# Antibody swaps against a Microbacterium DUF302 protein

A loop serine marked the center of the site on this DUF302 domain-containing protein from Microbacterium, touched by both chains of the starting antibody Fv. The structures and effects described here all came from a structure prediction model, and binding was never measured.

Target sequence: MTVIDGLVTQECTGTVRDVLERLRRQLVERRITLFAVIDHAQGARDAGLQLNDEVVVLFGNPIVGTSLMQENPLVGIDLPLRILLWDERGVTTAAFISPEELAHRFSLDQSTLPMKPLSTLMTELVESISA

Starting Fv: VH: QVQLTESGPGLVAPSQSLSITCTVSGFSLTDNNVHWVRQPPGKGLEWLVVIRKGGITNYNSALKSRLSISKDNSKSQVFLKMNSLQTDDTAMYYCARFKGMGYWGQGTTLTVSS VL: DIELTQSPATLSVTPGDSVSLSCRASQSVSKYLHWYQQKSHESPRLLIKYASTLESGIPSRFSGSGSGTDFTLSINSVETEDFGMYFCQQSYDHPLTFGGGTKLEIK

Folding the sequences together gives this model.
């Protein structure tokens, strides 16, 4: 995985659609609620424009989200959690905002809400869908 | 002017229970999380528990069967109880707020002895 | 639990010397490593937060570096008030854990 400006990225095998289906299965297996899939490329086509495949998957767990928002309600502007999947020159990439960057942005009390559980979840999801 | 002050019994016999109070000022317990940490004489620091501003608690699993924590937001007080005390529970007990500047109380000594 | 191992256990120096104290974590703690000073009969005093951020009111002769598993506290030109115990502490996972400490003492 590569980290640039608080964004974590990982190249994945298959198309954006292939990776999306793997992510859907992983969310079901982990009992994580899928809130939405925003298909940006479809939105572009609906507007008569062109965009390589790109989707945002919004998902969450009320226990995790509630804990973060109890610490700072403003973090809710960046919740639920999301993974971006996009095609760049035939390579599908997954990306997410690192939990550490989220905690920094909203000045979360990290001694009270340690980031390891959330970092572990996001890393495991992206690793499970990458191959 | 953030301040935390611990008060407790000082000397307690083995098998009895500890009850210590952290009184805070300069900040609100509805907006801040409070931790307890102990330090045996001449030894390192051991984290015990946090009570969150919303009231949820996280315990050090090694001690959770003997610990309970509660608070009274209106009195600015956090209460720590520990049951079944043994001589190796002898320590300085601190309450702390880690967010921001890392504020610690001065500590209160507990001696567990017959 | 994430174990923090500090070395050396004791460091004997003359005022004016520059020193480095080591803290090694049993697994990555990212940047969530903090340094405290504790003088005899006092509460811990935060020096460095998030591996390298100097706490307000702490002299600039203190600095921190590292990420992941290996961290260093550096003191440029040790002053007489710097003698005492130094602890590292991680906040990446519960339970919060502290290193065993390094005693900085006068030679």
């Amino acid at each position: 995985m590569t980290v640039i400006d608080g964004l974590v990225t990982q190249e994945c095998t298959g198309t954006v659609r292939d990776v999306l289906e793997r992510l859907r299965r992983q969310l079901v297996e982990r009992r994580i609620t899928l809130f939405a899939v925003i298909d940006h490329a479809q939105g572009a086509r609906d507007a008569g424009l062109q965009l390589n495949d790109e989707v945002v998957v919004l998902f969450g767990n009320p226990i995790v989200g509630t804990s973060l928002m109890q610490e700072n309600p403003l973090v809710g502007i960046d919740l639920p959690l999301r993974i971006l999947l996009w095609d760049e020159r035939g390579v599908t990439t997954a990306a997410f905002i690192s939990p550490e960057e989220l905690a920094h942005r909203f000045s979360l009390d990290q001694s009270t809400l340690p980031m390891k559980p959330l970092s572990t979840l996001m890393t495991e999801l992206v690793e499970s869908i990458s191959a | 002017q953030v301040q935390l002050t611990e008060s407790g019994p000082g000397l307690v016999a083995p098998s009895q229970s500890l009850s210590i109070t952290c009184t805070v000022s300069g900040f609100s317990l509805t907006d801040n999380n409070v931790h307890w940490v102990r330090q045996p004489p001449g030894k390192g620091l051991e984290w015990l528990v946090v009570i969150r501003k919303g009231g949820i608690t996280n315990y050090n699993s090694a001690l959770k069967s003997r610990l309970s924590i509660s608070k009274d937001n209106s009195k600015s007080q956090v209460f720590l109880k520990m049951n079944s005390l043994q001589t190796d529970d002898t320590a300085m007990y601190y309450c702390a707020r880690f967010k921001g500047m890392g504020y610690w109380g001065q500590g209160t000594t507990l001696t567990v002895s017959s | 639990d994430i174990e923090l191992t500090q070395s050396p256990a004791t460091l004997s120096v003359t005022p004016g010397d520059s020193v480095s104290l080591s803290c090694r974590a049993s697994q990555s703690v990212s940047k969530y490593l903090h340094w405290y000073q504790q003088k005899s009969h006092e509460s811990p005093r935060l020096l460095i937060k998030y591996a390298s951020t100097l706490e307000s009111g702490i002299p600039s002769r203190f600095s921190g570096s590292g990420s992941g598993t290996d961290f260093t506290l550096s003191i440029n030109s040790v002053e007489t008030e710097d003698f005492g115990m130094y602890f590292c502490q991680q906040s990446y996972d519960h339970p919060l854990t502290f290193g065993g400490g390094t005693k900085l003492e006068i030679k």

Numbering is sequential along each chain rather than following an antibody scheme, and residues not labeled heavy or light belong to the target. The serine, S111, lay in the loop from D109 to P114, flanked by helical residues including Q70, E71 and K116. Each variant was built on the best design so far and compared with it.

## Heavy F98→N and light D93→N

Heavy F98, in CDR-H3, had rested against S111, while light D93, in CDR-L3, formed a salt bridge with K116. Together the swaps were predicted to be very harmful. The model could not place the antibody reliably. Losing the ring, the negative charge or both may have been responsible.

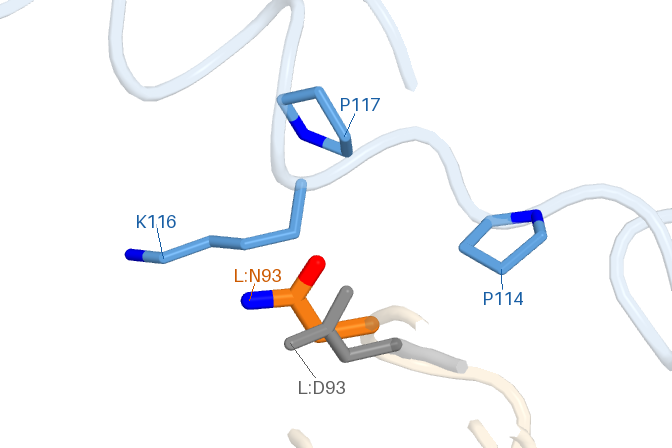
Light D93→N near target P114, K116 and P117, with the old side chain gray, the new one orange and target residues blue. Throughout, dashed lines are the polar contacts of just the one model drawn; the text follows the consensus of the predictions, so the two can differ.

## Heavy I56→L and light L96→R

Heavy I56, in CDR-H2, only grazed Q70, and light L96, in CDR-L3, lay against S111. This variant was expected to reduce affinity sharply. No dependable pose emerged. A long, charged arginine could be hard to fit beside S111, although its effect was not separated from the leucine's.

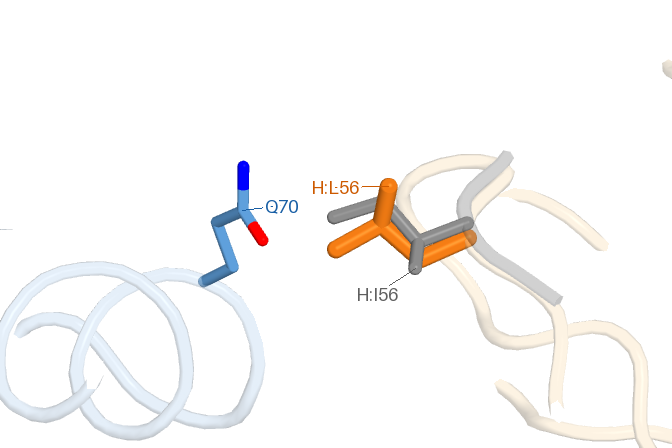
Heavy I56→L near target Q70, with the variant laid onto the earlier design's pose.

## Light Y92→W and light H94→W

In CDR-L3, light Y92 contacted M115 and K116 and shared a backbone hydrogen bond with K116. Light H94 touched P114 and hydrogen-bonded to the S111 backbone. The pair was predicted to be helpful, and this became the best design so far.

Light W92 kept the earlier contacts and also reached E100 and S119, while light W94 stayed on P114 without the hydrogen bond. Broader rings plausibly covered the proline and neighboring helix better, but neither swap can take the credit alone. Elsewhere, heavy I56 settled against S67 and heavy R52 gained a salt bridge with E71, while heavy H35 lost its hydrogen bond to T112.

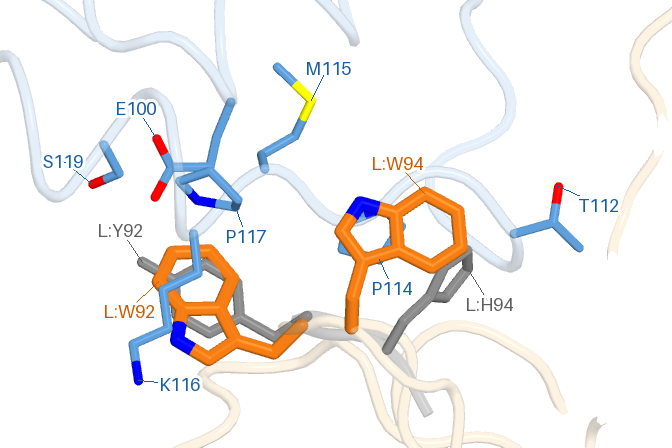
Light Y92→W and light H94→W with target E100, T112, P114, M115, K116, P117 and S119.

## Heavy K99→Y and light W92→E

Heavy K99, in CDR-H3, by now only brushed D109, whereas light W92 covered E100, M115, K116 and S119. Affinity was expected to fall with these swaps. Heavy Y99 leaned on D109, and light E92 formed a salt bridge with K116, but light D93 and light Q27 lost their bonds to that lysine. The new charge pair may merely have displaced existing bonds while giving up the ring's packing.

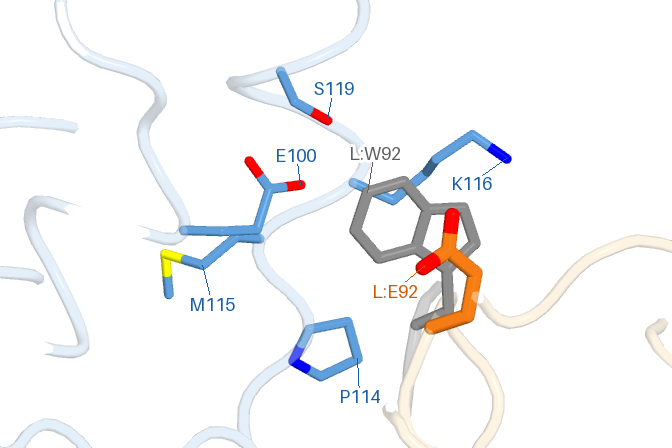
Light W92→E with target E100, P114, M115, K116 and S119.

## Light S91→G

Light S91, in CDR-L3, sat against S111 and hydrogen-bonded to the Q110 backbone. Removing its side chain was predicted to be strongly harmful. Glycine only skimmed the loop, and light Y50 lost its contact with Q110 and its hydrogen bond to the S111 backbone. The small hydroxyl side chain probably helped hold the loop against the light chain.

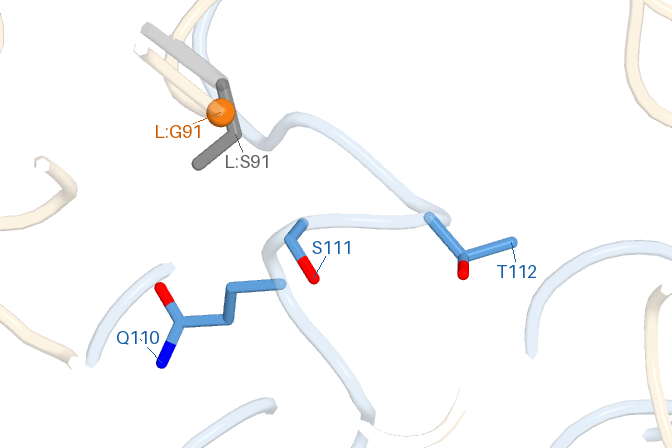
Light S91→G beside target Q110, S111 and T112.

## Light E55→V

Light E55, in CDR-L2, had no consistent contact with the target. The swap was expected to enhance affinity and was carried forward into the best design so far. Valine made no steady contact either, so local contacts did not explain the gain. Farther away, heavy N33 regained its hold on D109 and T112, and heavy H35 its hydrogen bond to T112, while heavy N33 and heavy R52 let go of E71. Any benefit was presumably indirect.

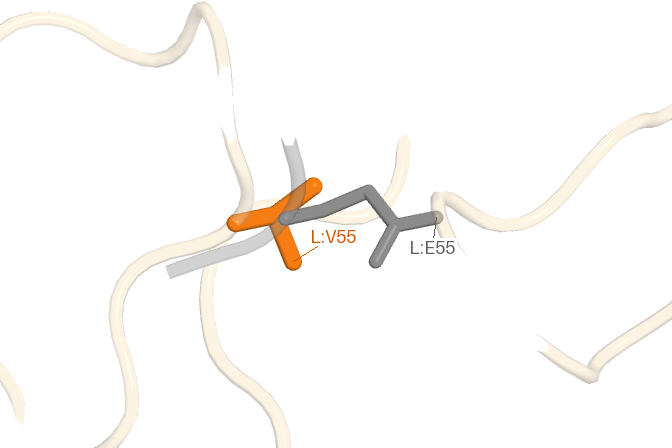
Light E55→V, with no target residue close enough to be drawn.

## Heavy G54→D

Heavy G54, in CDR-H2, made only glancing contact with Q70. Aspartate here was predicted to be very harmful. The complex had no trustworthy pose. The turn may need glycine's flexibility, or the added charge may have been unwelcome near the acidic E71.

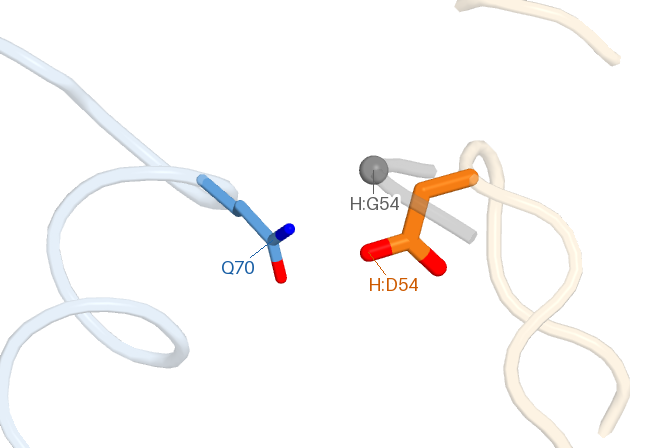
Heavy G54→D next to target Q70.

## Heavy F98→L and light W92→Y

Heavy F98 lay on S111, and light W92 spanned E100, M115 and K116. A large drop in affinity was expected for this combination. Heavy L98 had no lasting target contact, and light Y92 held only K116. Smaller side chains probably left both spots less well filled, though their shares of the loss were unknown.

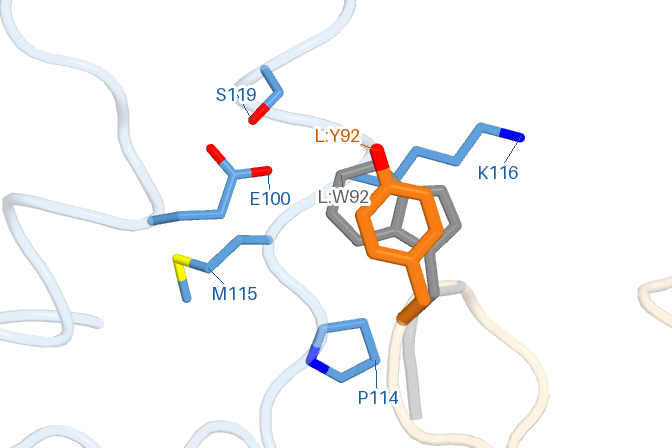
Light W92→Y with target E100, P114, M115, K116 and S119.

## Light Q27→N and light H34→Q

In CDR-L1, light Q27 hydrogen-bonded to K116, and light H34 was just within reach of S111. The model predicted the pair to be highly harmful. Light Q34 moved onto S111, but light N27, a methylene shorter than glutamine, lost K116. Heavy-chain contacts with Q70, D109 and T112 also disappeared, so reach may have been only part of the problem.

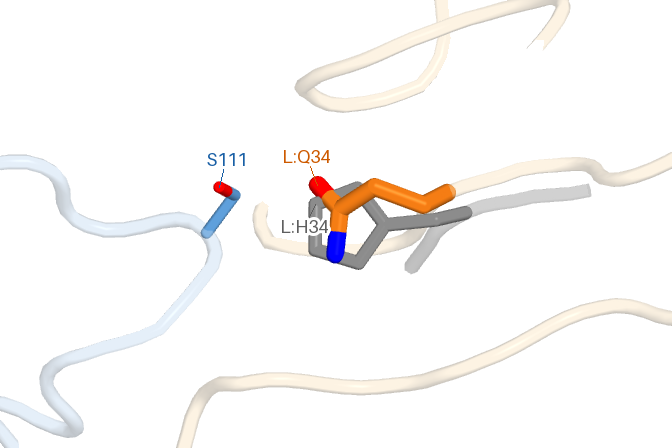
Light H34→Q beside target S111.

## Heavy I56→T

Heavy I56 was seated against S67 and Q70. On its own, the swap was expected to reduce affinity greatly. Threonine scarcely reached either residue, and heavy H35 lost its hydrogen bond to T112. Although this helical patch is polar, it seemed to favor a larger nonpolar side chain lying across it.

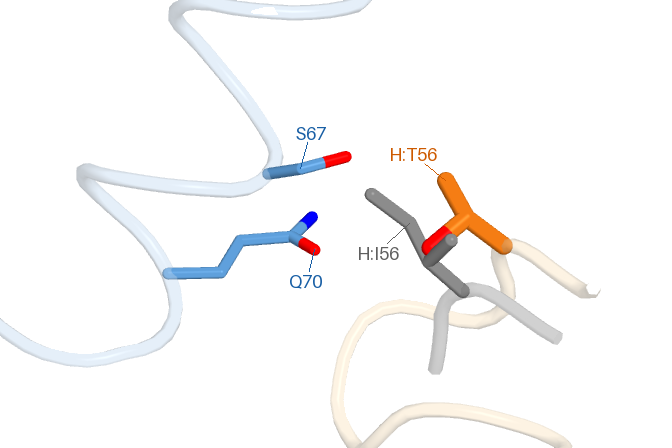
Heavy I56→T with target S67 and Q70.

## Light D93→Y

Light D93 lay along K116 and paired with its positive charge. Tyrosine was predicted to be severely harmful. As with the earlier variant carrying asparagine here, the pose was unreliable. Both removed the negative charge, which suggested that the salt bridge mattered, and this time no second swap was involved.

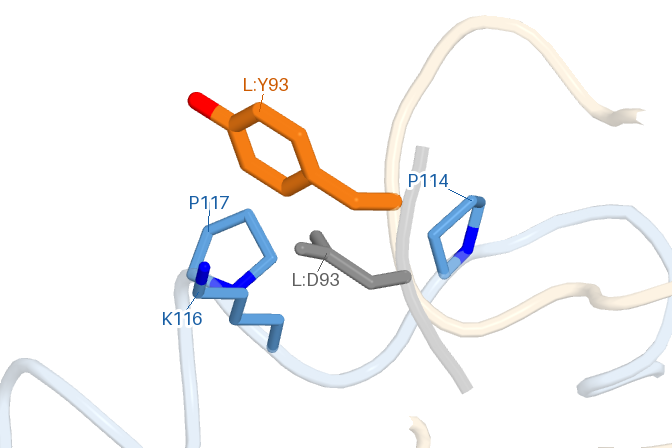
Light D93→Y near target P114, K116 and P117.

## Heavy H35→Y

Heavy H35, in CDR-H1, both packed against T112 and hydrogen-bonded to it. The variant was expected to have much lower affinity. Tyrosine hardly touched T112, and the hydrogen bonds from heavy R52 to S67 and from light Y50 to the S111 backbone were lost. The longer side chain probably could not put its polar group where histidine had.

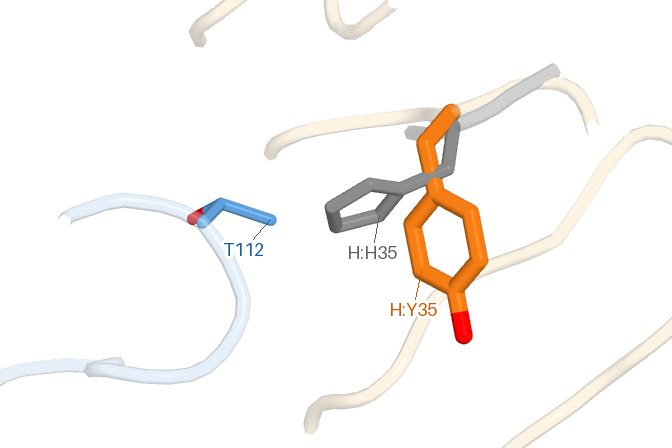
Heavy H35→Y beside target T112.

## Heavy H35→F

This swap replaced the same histidine, the partner of T112, with a ring that has no polar group. It too was predicted to be very harmful. Phenylalanine made only marginal contact with T112, and the same bonds to S67 and S111 vanished. With or without a hydroxyl, a six-membered ring seemed a poor substitute for the compact, hydrogen-bonding imidazole.

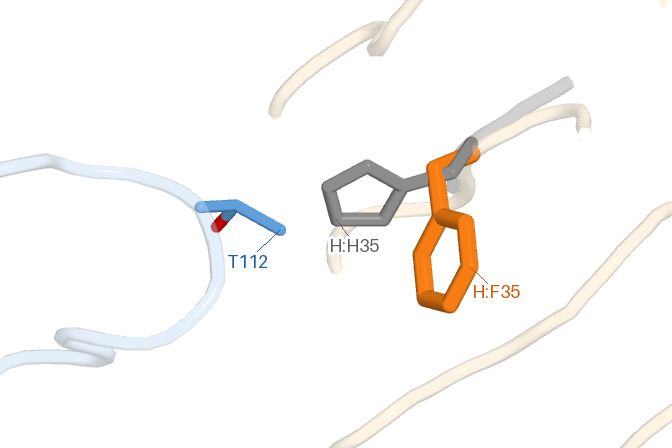
Heavy H35→F beside target T112.

## Heavy N33→F and heavy R52→Q

Heavy N33, in CDR-H1, hydrogen-bonded to D109 and touched T112. Heavy R52, in CDR-H2, bonded to both the side chain and backbone of S67. The two swaps were expected to reduce affinity. Heavy F33 kept T112 but could not bond to D109, and heavy Q52 held only the S67 side chain. Either missing hydrogen bond could have contributed, as could the loss of heavy H35 and heavy V50 packing against T112.

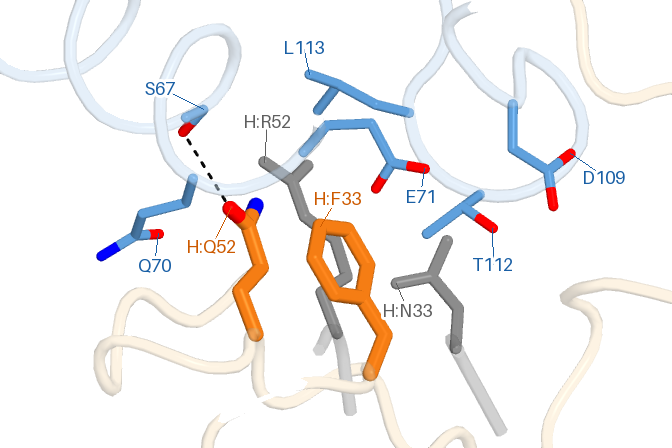
Heavy N33→F and heavy R52→Q with target S67, Q70, E71, D109, T112 and L113.

## Light S91→F

Light S91 was still bonded to the Q110 backbone and tucked against S111. The prediction for phenylalanine was strongly harmful. The ring contacted both residues but offered no hydrogen bond, and light Y50 again lost the S111 backbone. Since glycine had done likewise, the position probably needed a small hydrogen-bond donor, for which bulk was no replacement.

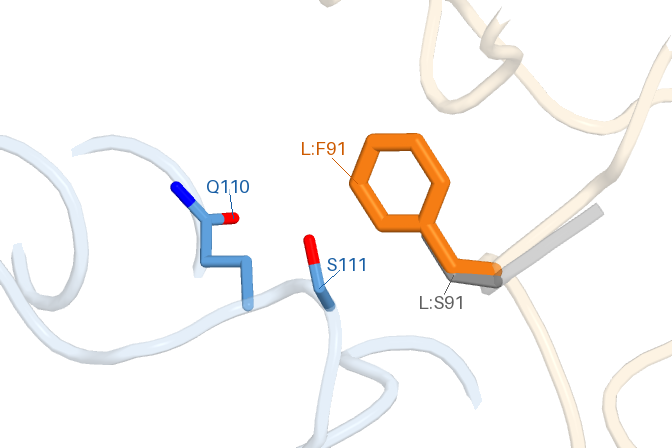
Light S91→F with target Q110 and S111.

## Heavy N33→T and light W92→Y

Heavy N33 linked D109 and T112, while light W92 covered E100, M115 and K116. Affinity was expected to decline steeply. Light Y92 kept those contacts this time and added hydrogen bonds to E100 and the M115 backbone. Heavy T33 touched T112 but missed D109, and heavy H35 lost its bond to T112. That hinted at trouble on the heavy side, without isolating either swap.

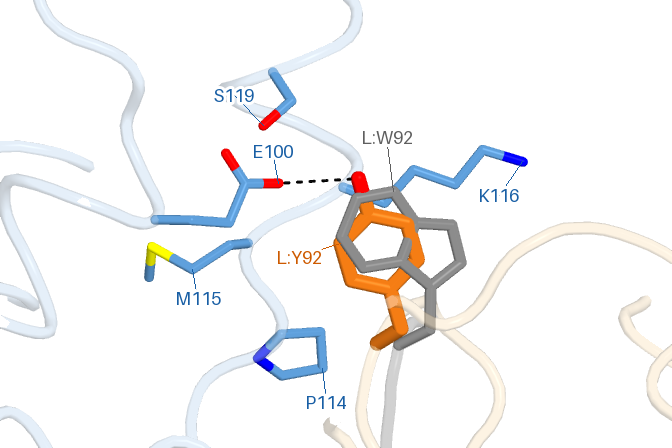
Light W92→Y with target E100, P114, M115, K116 and S119.

## The resulting design

The best design overall carried light Y92→W, light H94→W and light E55→V. It was expected to enhance affinity greatly over the starting Fv, with moderate confidence in the modelled interface.

Final sequence: VH: QVQLTESGPGLVAPSQSLSITCTVSGFSLTDNNVHWVRQPPGKGLEWLVVIRKGGITNYNSALKSRLSISKDNSKSQVFLKMNSLQTDDTAMYYCARFKGMGYWGQGTTLTVSS VL: DIELTQSPATLSVTPGDSVSLSCRASQSVSKYLHWYQQKSHESPRLLIKYASTLVSGIPSRFSGSGSGTDFTLSINSVETEDFGMYFCQQSWDWPLTFGGGTKLEIK

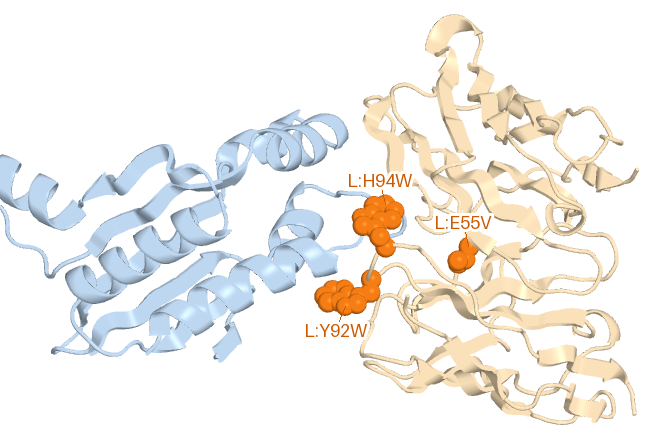
The whole final complex, with the target pale blue, the binder pale orange and side chains that differ from the start as orange spheres.

## What this target wants

The predictions favored compact polar side chains around the central loop: serine at light 91 for the Q110 backbone, histidine at heavy 35 for T112 and, less certainly, asparagine at heavy 33 for D109. Heavy F98 against S111 also seemed worth keeping, although it was never changed alone.

Beside the loop, they favored tryptophans at light 92 and 94, as a pair, over E100 and P114 through K116. K116 appeared to want an acidic partner at light 93, with light Q27 in support. The S67 and Q70 patch suited nonpolar heavy I56, alongside heavy R52 and glycine at heavy 54. Away from the interface, valine was preferred to glutamate at light 55.

The predictions argued against larger rings at heavy 35 or light 91, removing the light 91 hydroxyl, neutralizing light 93, shrinking heavy 56 to threonine and putting aspartate at heavy 54.